Scientist: The target is D-ribose pyranase from Corynebacterium glutamicum: MKKSGLLNPDLCYAIARLGHTDTWAVADCGLPIPEHVEIIDLALVFGIPTFEQVLNALKPEVVVEGAVIAEGAPERIREMVDTDVEVVTHEELKAQLAECAFVIRTGETTAYANVIFKSGVAF

The starting nanobody, numbered sequentially along its chain, is: EVQLVESGGGLVQPGGSLTLSCAASGFTGSIDLMAWYRQAPGKKRELVAFILSDGRIRYMDSVKGRFTISRDNAKNSVYLQMNSLRAEDTAVYYCAADIEGLPDLSWGQGTLVTVSS

Computed backbone of the complex, before any changes:
Amino acid sequence: MKKSGLLNPDLCYAIARLGHTDTWAVADCGLPIPEHVEIIDLALVFGIPTFEQVLNALKPEVVVEGAVIAEGAPERIREMVDTDVEVVTHEELKAQLAECAFVIRTGETTAYANVIFKSGVAF
Amino acid sequence: EVQLVESGGGLVQPGGSLTLSCAASGFTGSIDLMAWYRQAPGKKRELVAFILSDGRIRYMDSVKGRFTISRDNAKNSVYLQMNSLRAEDTAVYYCAADIEGLPDLSWGQGTLVTVSS
Repeated sequence: MKKSGLLNPDLCYAIARLGHTDTWAVADCGLPIPEHVEIIDLALVFGIPTFEQVLNALKPEVVVEGAVIAEGAPERIREMVDTDVEVVTHEELKAQLAECAFVIRTGETTAYANVIFKSGVAF
Repeated sequence: EVQLVESGGGLVQPGGSLTLSCAASGFTGSIDLMAWYRQAPGKKRELVAFILSDGRIRYMDSVKGRFTISRDNAKNSVYLQMNSLRAEDTAVYYCAADIEGLPDLSWGQGTLVTVSS
């Protein structure tokens, strides 16, 4: 049994395989995700888990060097992201989503609560 | 139903050129973004280039200066001129479009490009 941290085995596996500059995303429950992109689906019901809950569980486990959000994302989403953020059109975010290593689907119901992260290095 | 049909793939020697074409049909409205992706065996699909309806373009770093994306809005078509081809460019190339009124990207079936001597 793990002592602490992430329990979901698919999420642990996916994060452990991230290379420098790989991209990955945390998405609301309604974001269209291309069929070829791996989904780590954490959604249980509407609102659970929230975007904030998922992000807080991830922060101690990952190194990020940048993030992308779409125009229209609520200010609170930007405030949760502790790295440099590029704002793009929703169309551009969807195009970048298609090259992500994986997308984590939350139960978040807030529109445009989606962030693409760029994996950094700890060294 | 929406259809994207790629053409122009094939076998070419290193240093050669190919032009890929993709025509979109089966919808009403405009296309906000058209793009080319590629996927080599055992690799993730990667964005090669996109072109927005207002003409803005982005290329992946490894193809800058060798590939040119363009679009013809009257024909709902996107093109990829590939010059100075390398073995590393070998992949299945996919056309994609973000069509007004549809939530998902629309995808073609892909066209194989093989760069080999």

Colleague: All structures and binding effects here are computed predictions, untested by experiment.

Scientist: Take L to Q at position 102 in the binder's CDR3, where leucine only grazes target K94. Is this variant predicted to bind more strongly or more weakly than the starting design?

Colleague: More weakly, so the starting design remains the current lead. The variant has no reliable bound pose. The loop may need a hydrophobic residue here, though such a faint contact offers little explanation.

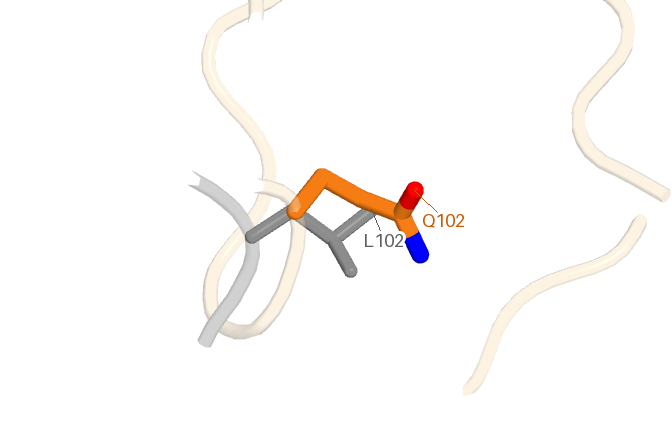
L to Q at position 102, with the old side chain gray and the new one orange; target residues, blue in close-ups, are too distant to appear here. Dashes in these pictures mark polar contacts in a single prediction; a bond that most other predictions lack is treated as absent in the text.

Scientist: Next door, binder P103 makes a backbone hydrogen bond to target K94. How does P to R at position 103 fare against the current lead?

Colleague: About equally in the predictions, so proline stays. Arginine keeps that bond and rests against target P32. Other contacts appear, including a salt bridge from binder K44 to target D22, but they bring no clear advantage.

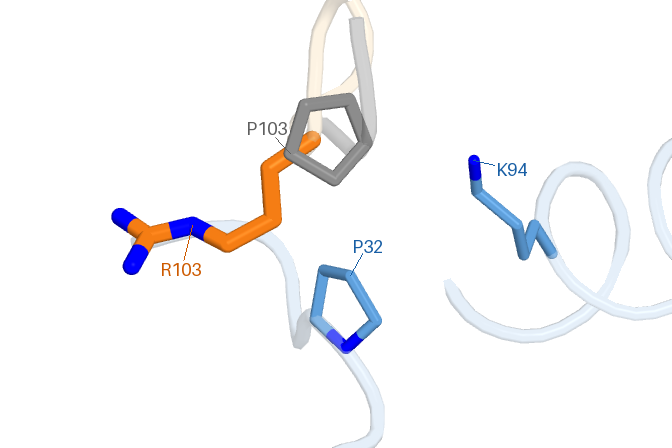
P to R at position 103, with target P32 and K94.

Scientist: In CDR2, binder L52 has no consistent contact with the target. Does L to E at position 52 enhance predicted affinity?

Colleague: Yes, slightly, and this variant becomes the current lead. Glutamate hydrogen-bonds to target T89, which a leucine side chain cannot do. It also sits near the target's acidic E91 and E92, so repulsion may offset part of the benefit.

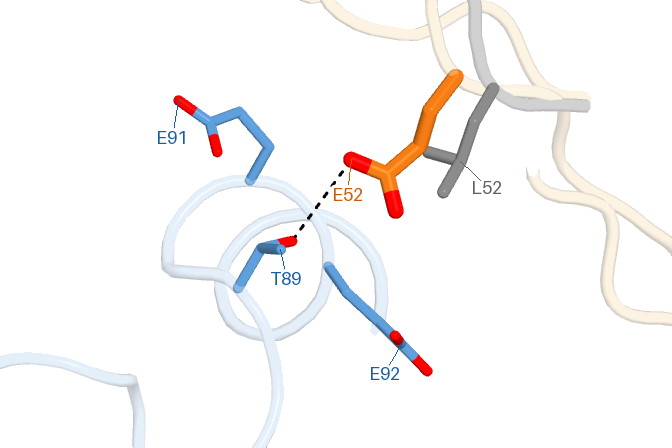
L to E at position 52, with target T89, E91 and E92.

Scientist: How would L to I at position 102 change the interaction? That CDR3 leucine still just brushes target K94.

Colleague: It is expected to strengthen it, and the swap is kept. Isoleucine touches K94 just as lightly, so the contacts don't explain the gain. Unlike glutamine, it stays hydrophobic, and its branching near the backbone might favor a useful loop shape.

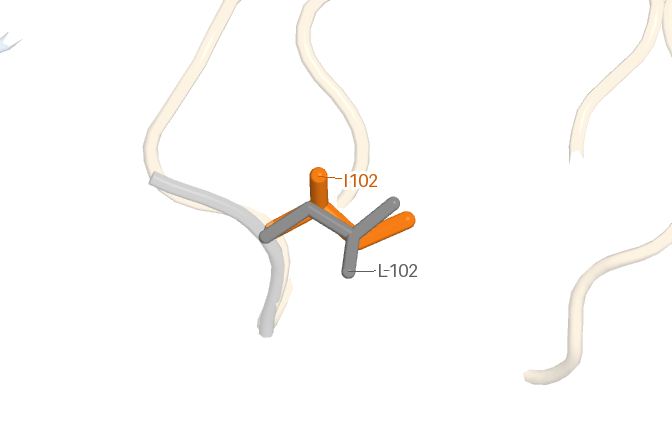
L to I at position 102, with no target residue near enough to draw.

Scientist: On this background, consider P to R at position 103 again, replacing the proline whose backbone bonds to target K94. Is that a stronger or weaker binder?

Colleague: A weaker one, by prediction, so we keep proline. Arginine again meets target P32, but now the backbone bond is lost. The neighboring I102 may alter how the loop accommodates arginine. A swap that is neutral in one sequence need not be neutral in another.

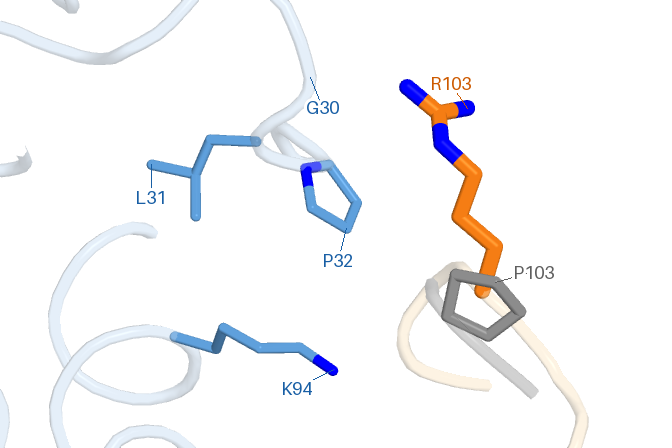
P to R at position 103, with target G30, L31, P32 and K94.

Scientist: Binder R58, in CDR2, forms salt bridges with target E86 and E92. How does R to K at position 58 fare?

Colleague: Far better in the predictions, making it the current lead. Lysine keeps both bridges and also lies against E92, although binder K44 loses its bridge to target D22. The smaller charged group may fit better between these acids, but the modest contact change doesn't fully explain so large a gain.

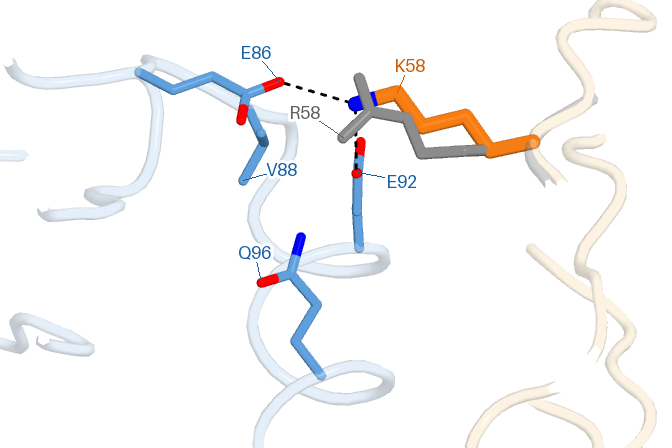
R to K at position 58, with target E86, V88, E92 and Q96.

Scientist: Does P to W at position 103 enhance affinity over the current lead, where proline's backbone bonds to target K94?

Colleague: No, predicted affinity is greatly diminished, and the swap is dropped. No dependable binding arrangement emerges. The bulky indole ring may be hard to accommodate while the CDR3 backbone stays close to the target.

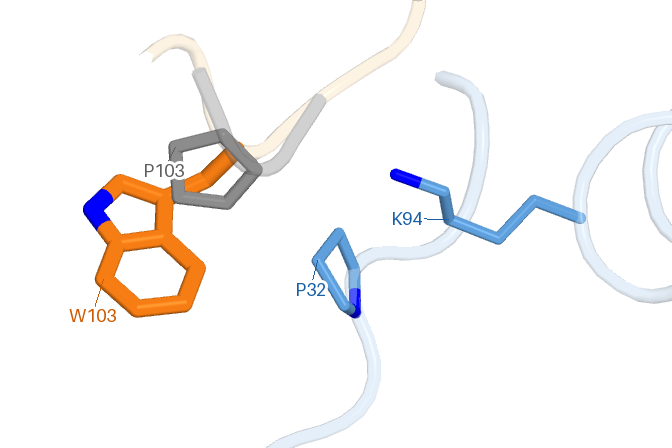
P to W at position 103, with target P32 and K94.

Scientist: Binder D98, in CDR3, forms a salt bridge with target K94 but sits near the like-charged target E91. How would D to T at position 98 change the interaction?

Colleague: It is predicted to weaken it sharply, so aspartate stays. The variant's placement on the target is uncertain. Neutral threonine would relieve the repulsion but sacrifice the salt bridge, suggesting that the attraction matters more.

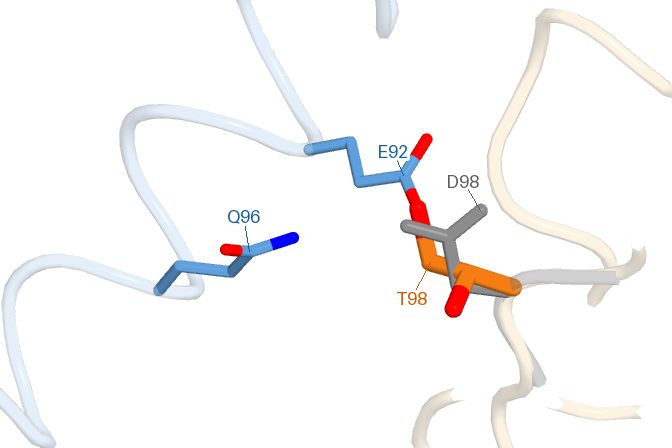
D to T at position 98, with the old binder overlaid on the new pose beside target E92 and Q96.

Scientist: In CDR1, binder D32 lies against target E91, acid beside acid. Does D to H at position 32 make a stronger or weaker binder?

Colleague: Neither; modelled binding is equivalent, and the current lead stands. Histidine still touches E91, without the charge conflict. Elsewhere, binder L47 loses contact with target Q96, and binder R56 loses its salt bridge to target E92. Those losses may cancel any relief.

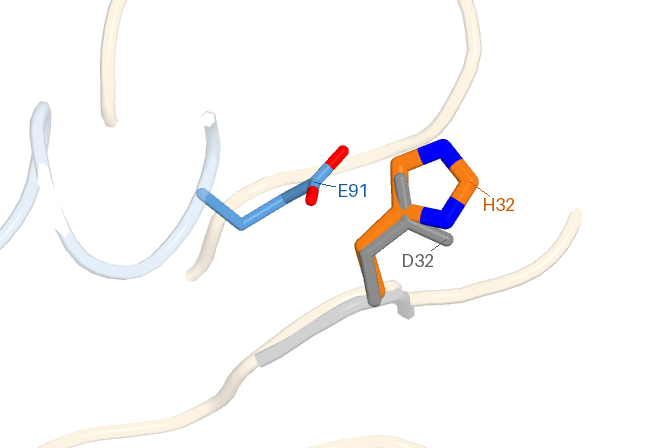
D to H at position 32, with target E91.

Scientist: The ring of binder F50, in CDR2, rests on target E92. How does F to N at position 50 fare?

Colleague: Far worse, according to the prediction, so phenylalanine stays. There is no trustworthy pose from which to read new contacts. Even a charged residue such as glutamate has a carbon stem that a ring can cover, and small, polar asparagine probably cannot replace that packing.

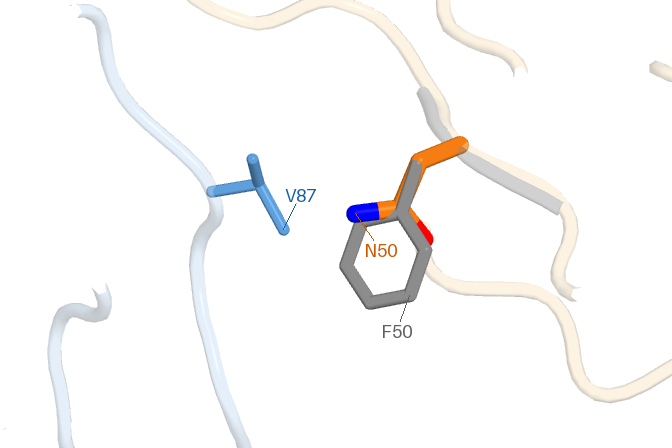
F to N at position 50, with the old binder overlaid on the new pose beside target V87.

Scientist: Binder D32 still presses against the like-charged target E91. Does D to K at position 32 enhance affinity?

Colleague: Yes, computed affinity rises, and this becomes the current lead. Lysine keeps the contact and forms a salt bridge with E91, while binder E52 gains packing against target T89. Since mostly neutral histidine brings no gain, supplying a positive charge seems to matter more than simply removing the negative one.

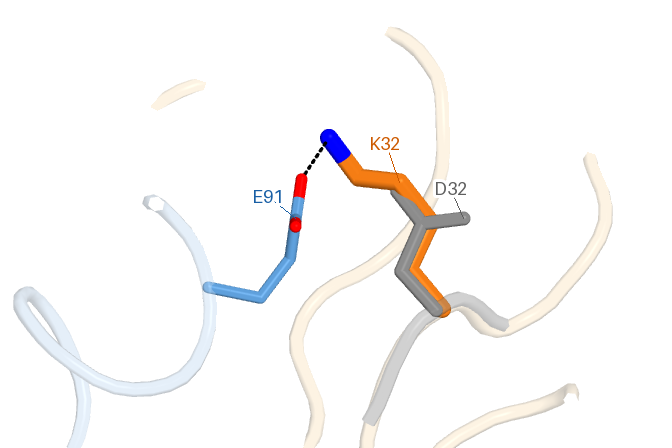
D to K at position 32, with target E91.

Scientist: Binder L105, in CDR3, lightly touches target K94 and A95. How would L to Y at position 105 change the interaction?

Colleague: It is expected to weaken it greatly, so leucine stays. Tyrosine settles against A95, and several framework contacts appear. However, binder L33, L47 and E52 lose their packing against target A95, Q96 and T89, respectively. The larger ring may shift how the binder sits along the target's helix.

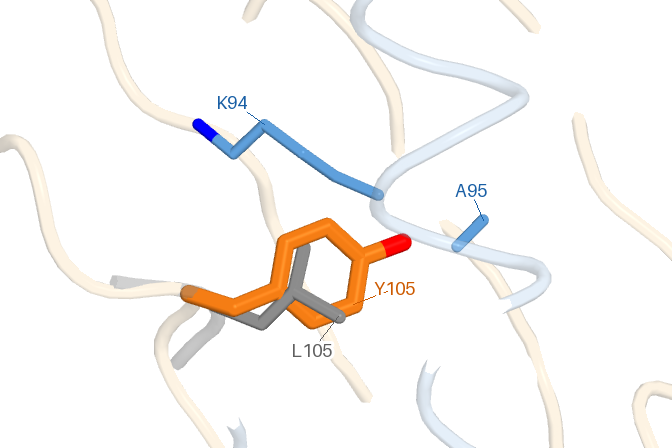
L to Y at position 105, with target K94 and A95.

Scientist: What about P to E at position 103, where the backbone bonds to target K94: a stronger binder or a weaker one?

Colleague: Neither; it is predicted to bind equivalently and isn't carried forward. Glutamate preserves the backbone bond but forms no salt bridge with K94. Binder Y37 and L47 add packing against target A95 and E99, without clear benefit. Proline's ring apparently isn't essential for that bond.

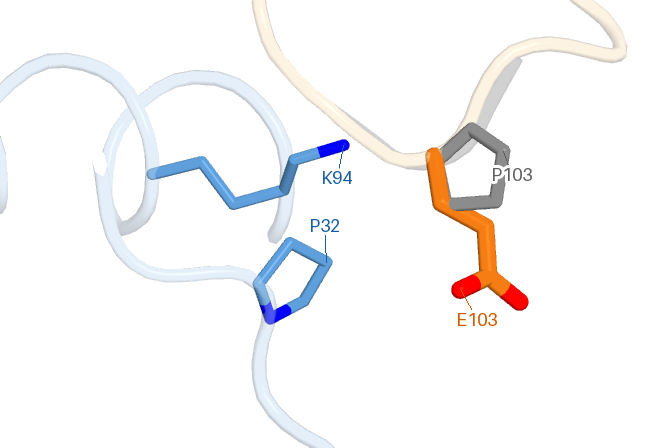
P to E at position 103, with target P32 and K94.

Scientist: Binder D104, also in CDR3, only skims target P32. How does D to K at position 104 fare?

Colleague: About equally, as modelled, so the current lead is unchanged. Lysine lies against P32 and makes a salt bridge with target E35. Meanwhile, binder R56 loses its bridge to target E92, so the variant may simply trade one attraction for another.

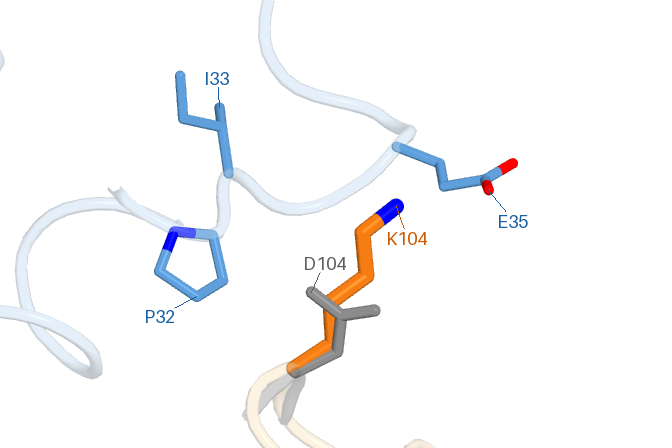
D to K at position 104, with target P32, I33 and E35.

Scientist: Binder K58 pairs with target E86 and E92 and lies against the latter. Does K to W at position 58 enhance affinity?

Colleague: No, predicted affinity falls steeply, and lysine is retained. The variant finds no well-defined pose. Tryptophan is bulky and cannot form the salt bridges that both arginine and lysine make, so this acidic patch probably needs a flexible, positive partner.

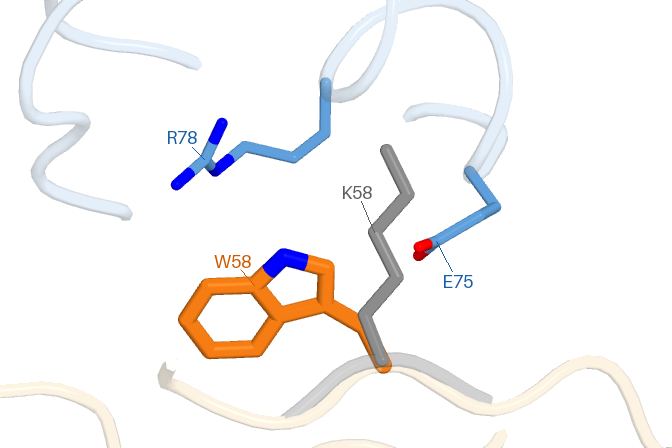
K to W at position 58, with the old binder overlaid on the new pose beside target E75 and R78.

Scientist: How would D to F at position 98 change the interaction, given that the aspartate pairs with target K94 close to target E91?

Colleague: The prediction is a much weaker interaction, so aspartate stays. Phenylalanine contacts target E91, K94 and A95, but the salt bridge is gone, and binder W107 loses contact with target P34. Together with the threonine result, this suggests that added packing cannot substitute for the charge.

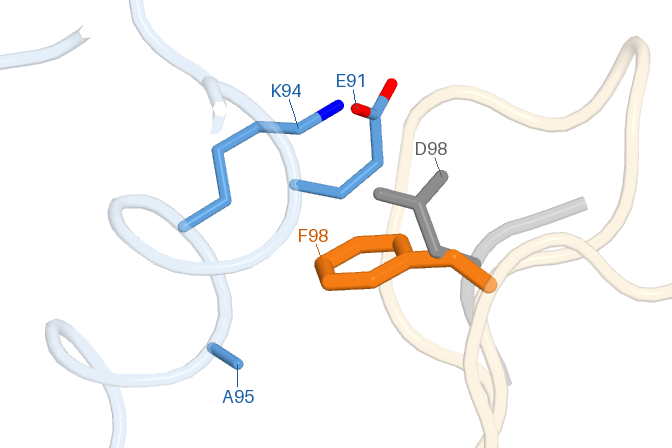
D to F at position 98, with target E91, K94 and A95.

Scientist: Consider P to V at position 103, the site of the backbone bond to target K94. Is that binder stronger or weaker than the current lead?

Colleague: Weaker in the prediction, so proline remains. Valine keeps the bond and touches target P32, while binder E52 loses its packing against target T89. The local contacts don't explain the decline; valine's branching may suit this loop poorly.

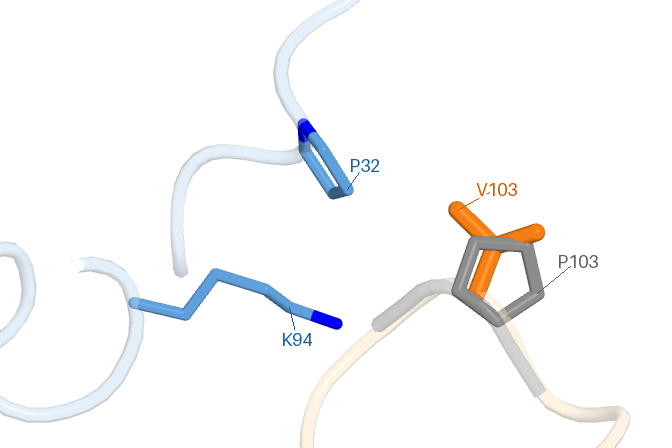
P to V at position 103, with target P32 and K94.

Scientist: Binder E52 touches and hydrogen-bonds to target T89, near target E91 and E92. How does E to F at position 52 fare?

Colleague: Far worse by prediction, so glutamate stays. No convincing complex emerges. Phenylalanine cannot make the hydrogen bond, but neither can the original leucine, which is only slightly behind glutamate. The ring's size or shape is therefore a likelier cause.

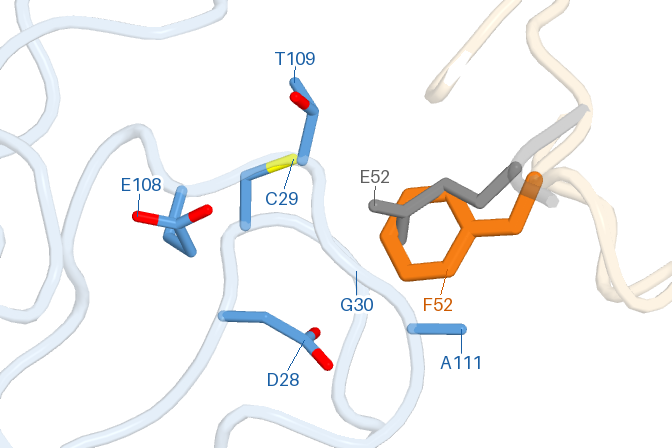
E to F at position 52, with the old binder overlaid on the new pose beside target D28, C29, G30, E108, T109 and A111.

Scientist: Which design comes out best overall?

Colleague: The one combining D to K at position 32, L to E at position 52, R to K at position 58 and L to I at position 102. It is predicted to bind far better than the starting design, with a confidently modelled interface. Its sequence is: EVQLVESGGGLVQPGGSLTLSCAASGFTGSIKLMAWYRQAPGKKRELVAFIESDGRIKYMDSVKGRFTISRDNAKNSVYLQMNSLRAEDTAVYYCAADIEGIPDLSWGQGTLVTVSS

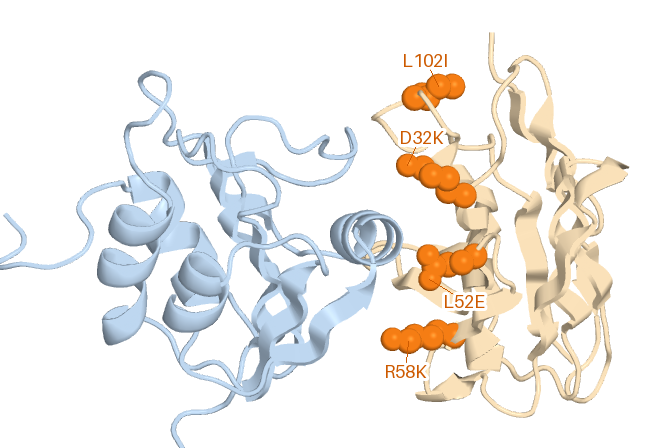
The final complex, with the target pale blue, the binder pale orange and the side chains that differ from the start as orange spheres.

Scientist: So what does this target want from a binder?

Colleague: The predictions favor charges matched residue by residue to the helix carrying target E91, E92 and K94, and to the nearby strand. That means lysine at binder position 32 for target E91, lysine at 58 for target E86 and E92, and aspartate at 98 for target K94. Binder R56 also pairs with target E92, and glutamate at 52 offers a slight benefit, probably through target T89.

Around those charges, the favored binder keeps an aromatic ring at 50 and a backbone hydrogen bond from 103 to target K94, where no replacement tried improves on proline. Isoleucine at 102 and leucine at 105 are preferred despite their faint contacts. Binder L33, Y37 and L47 meet the target's helix from A95 to E99, R45 and W107 reach the loop around target H36, and K44 pairs with target D22, though no swap tests those binder positions.

The predictions argue against aromatic replacements at 52, 58, 98, 103 and 105, against polar amides at 50 and 102, and against giving up the charge at 58 or 98. Extra contacts alone are a poor guide, because several variants gain them with no improvement in predicted binding.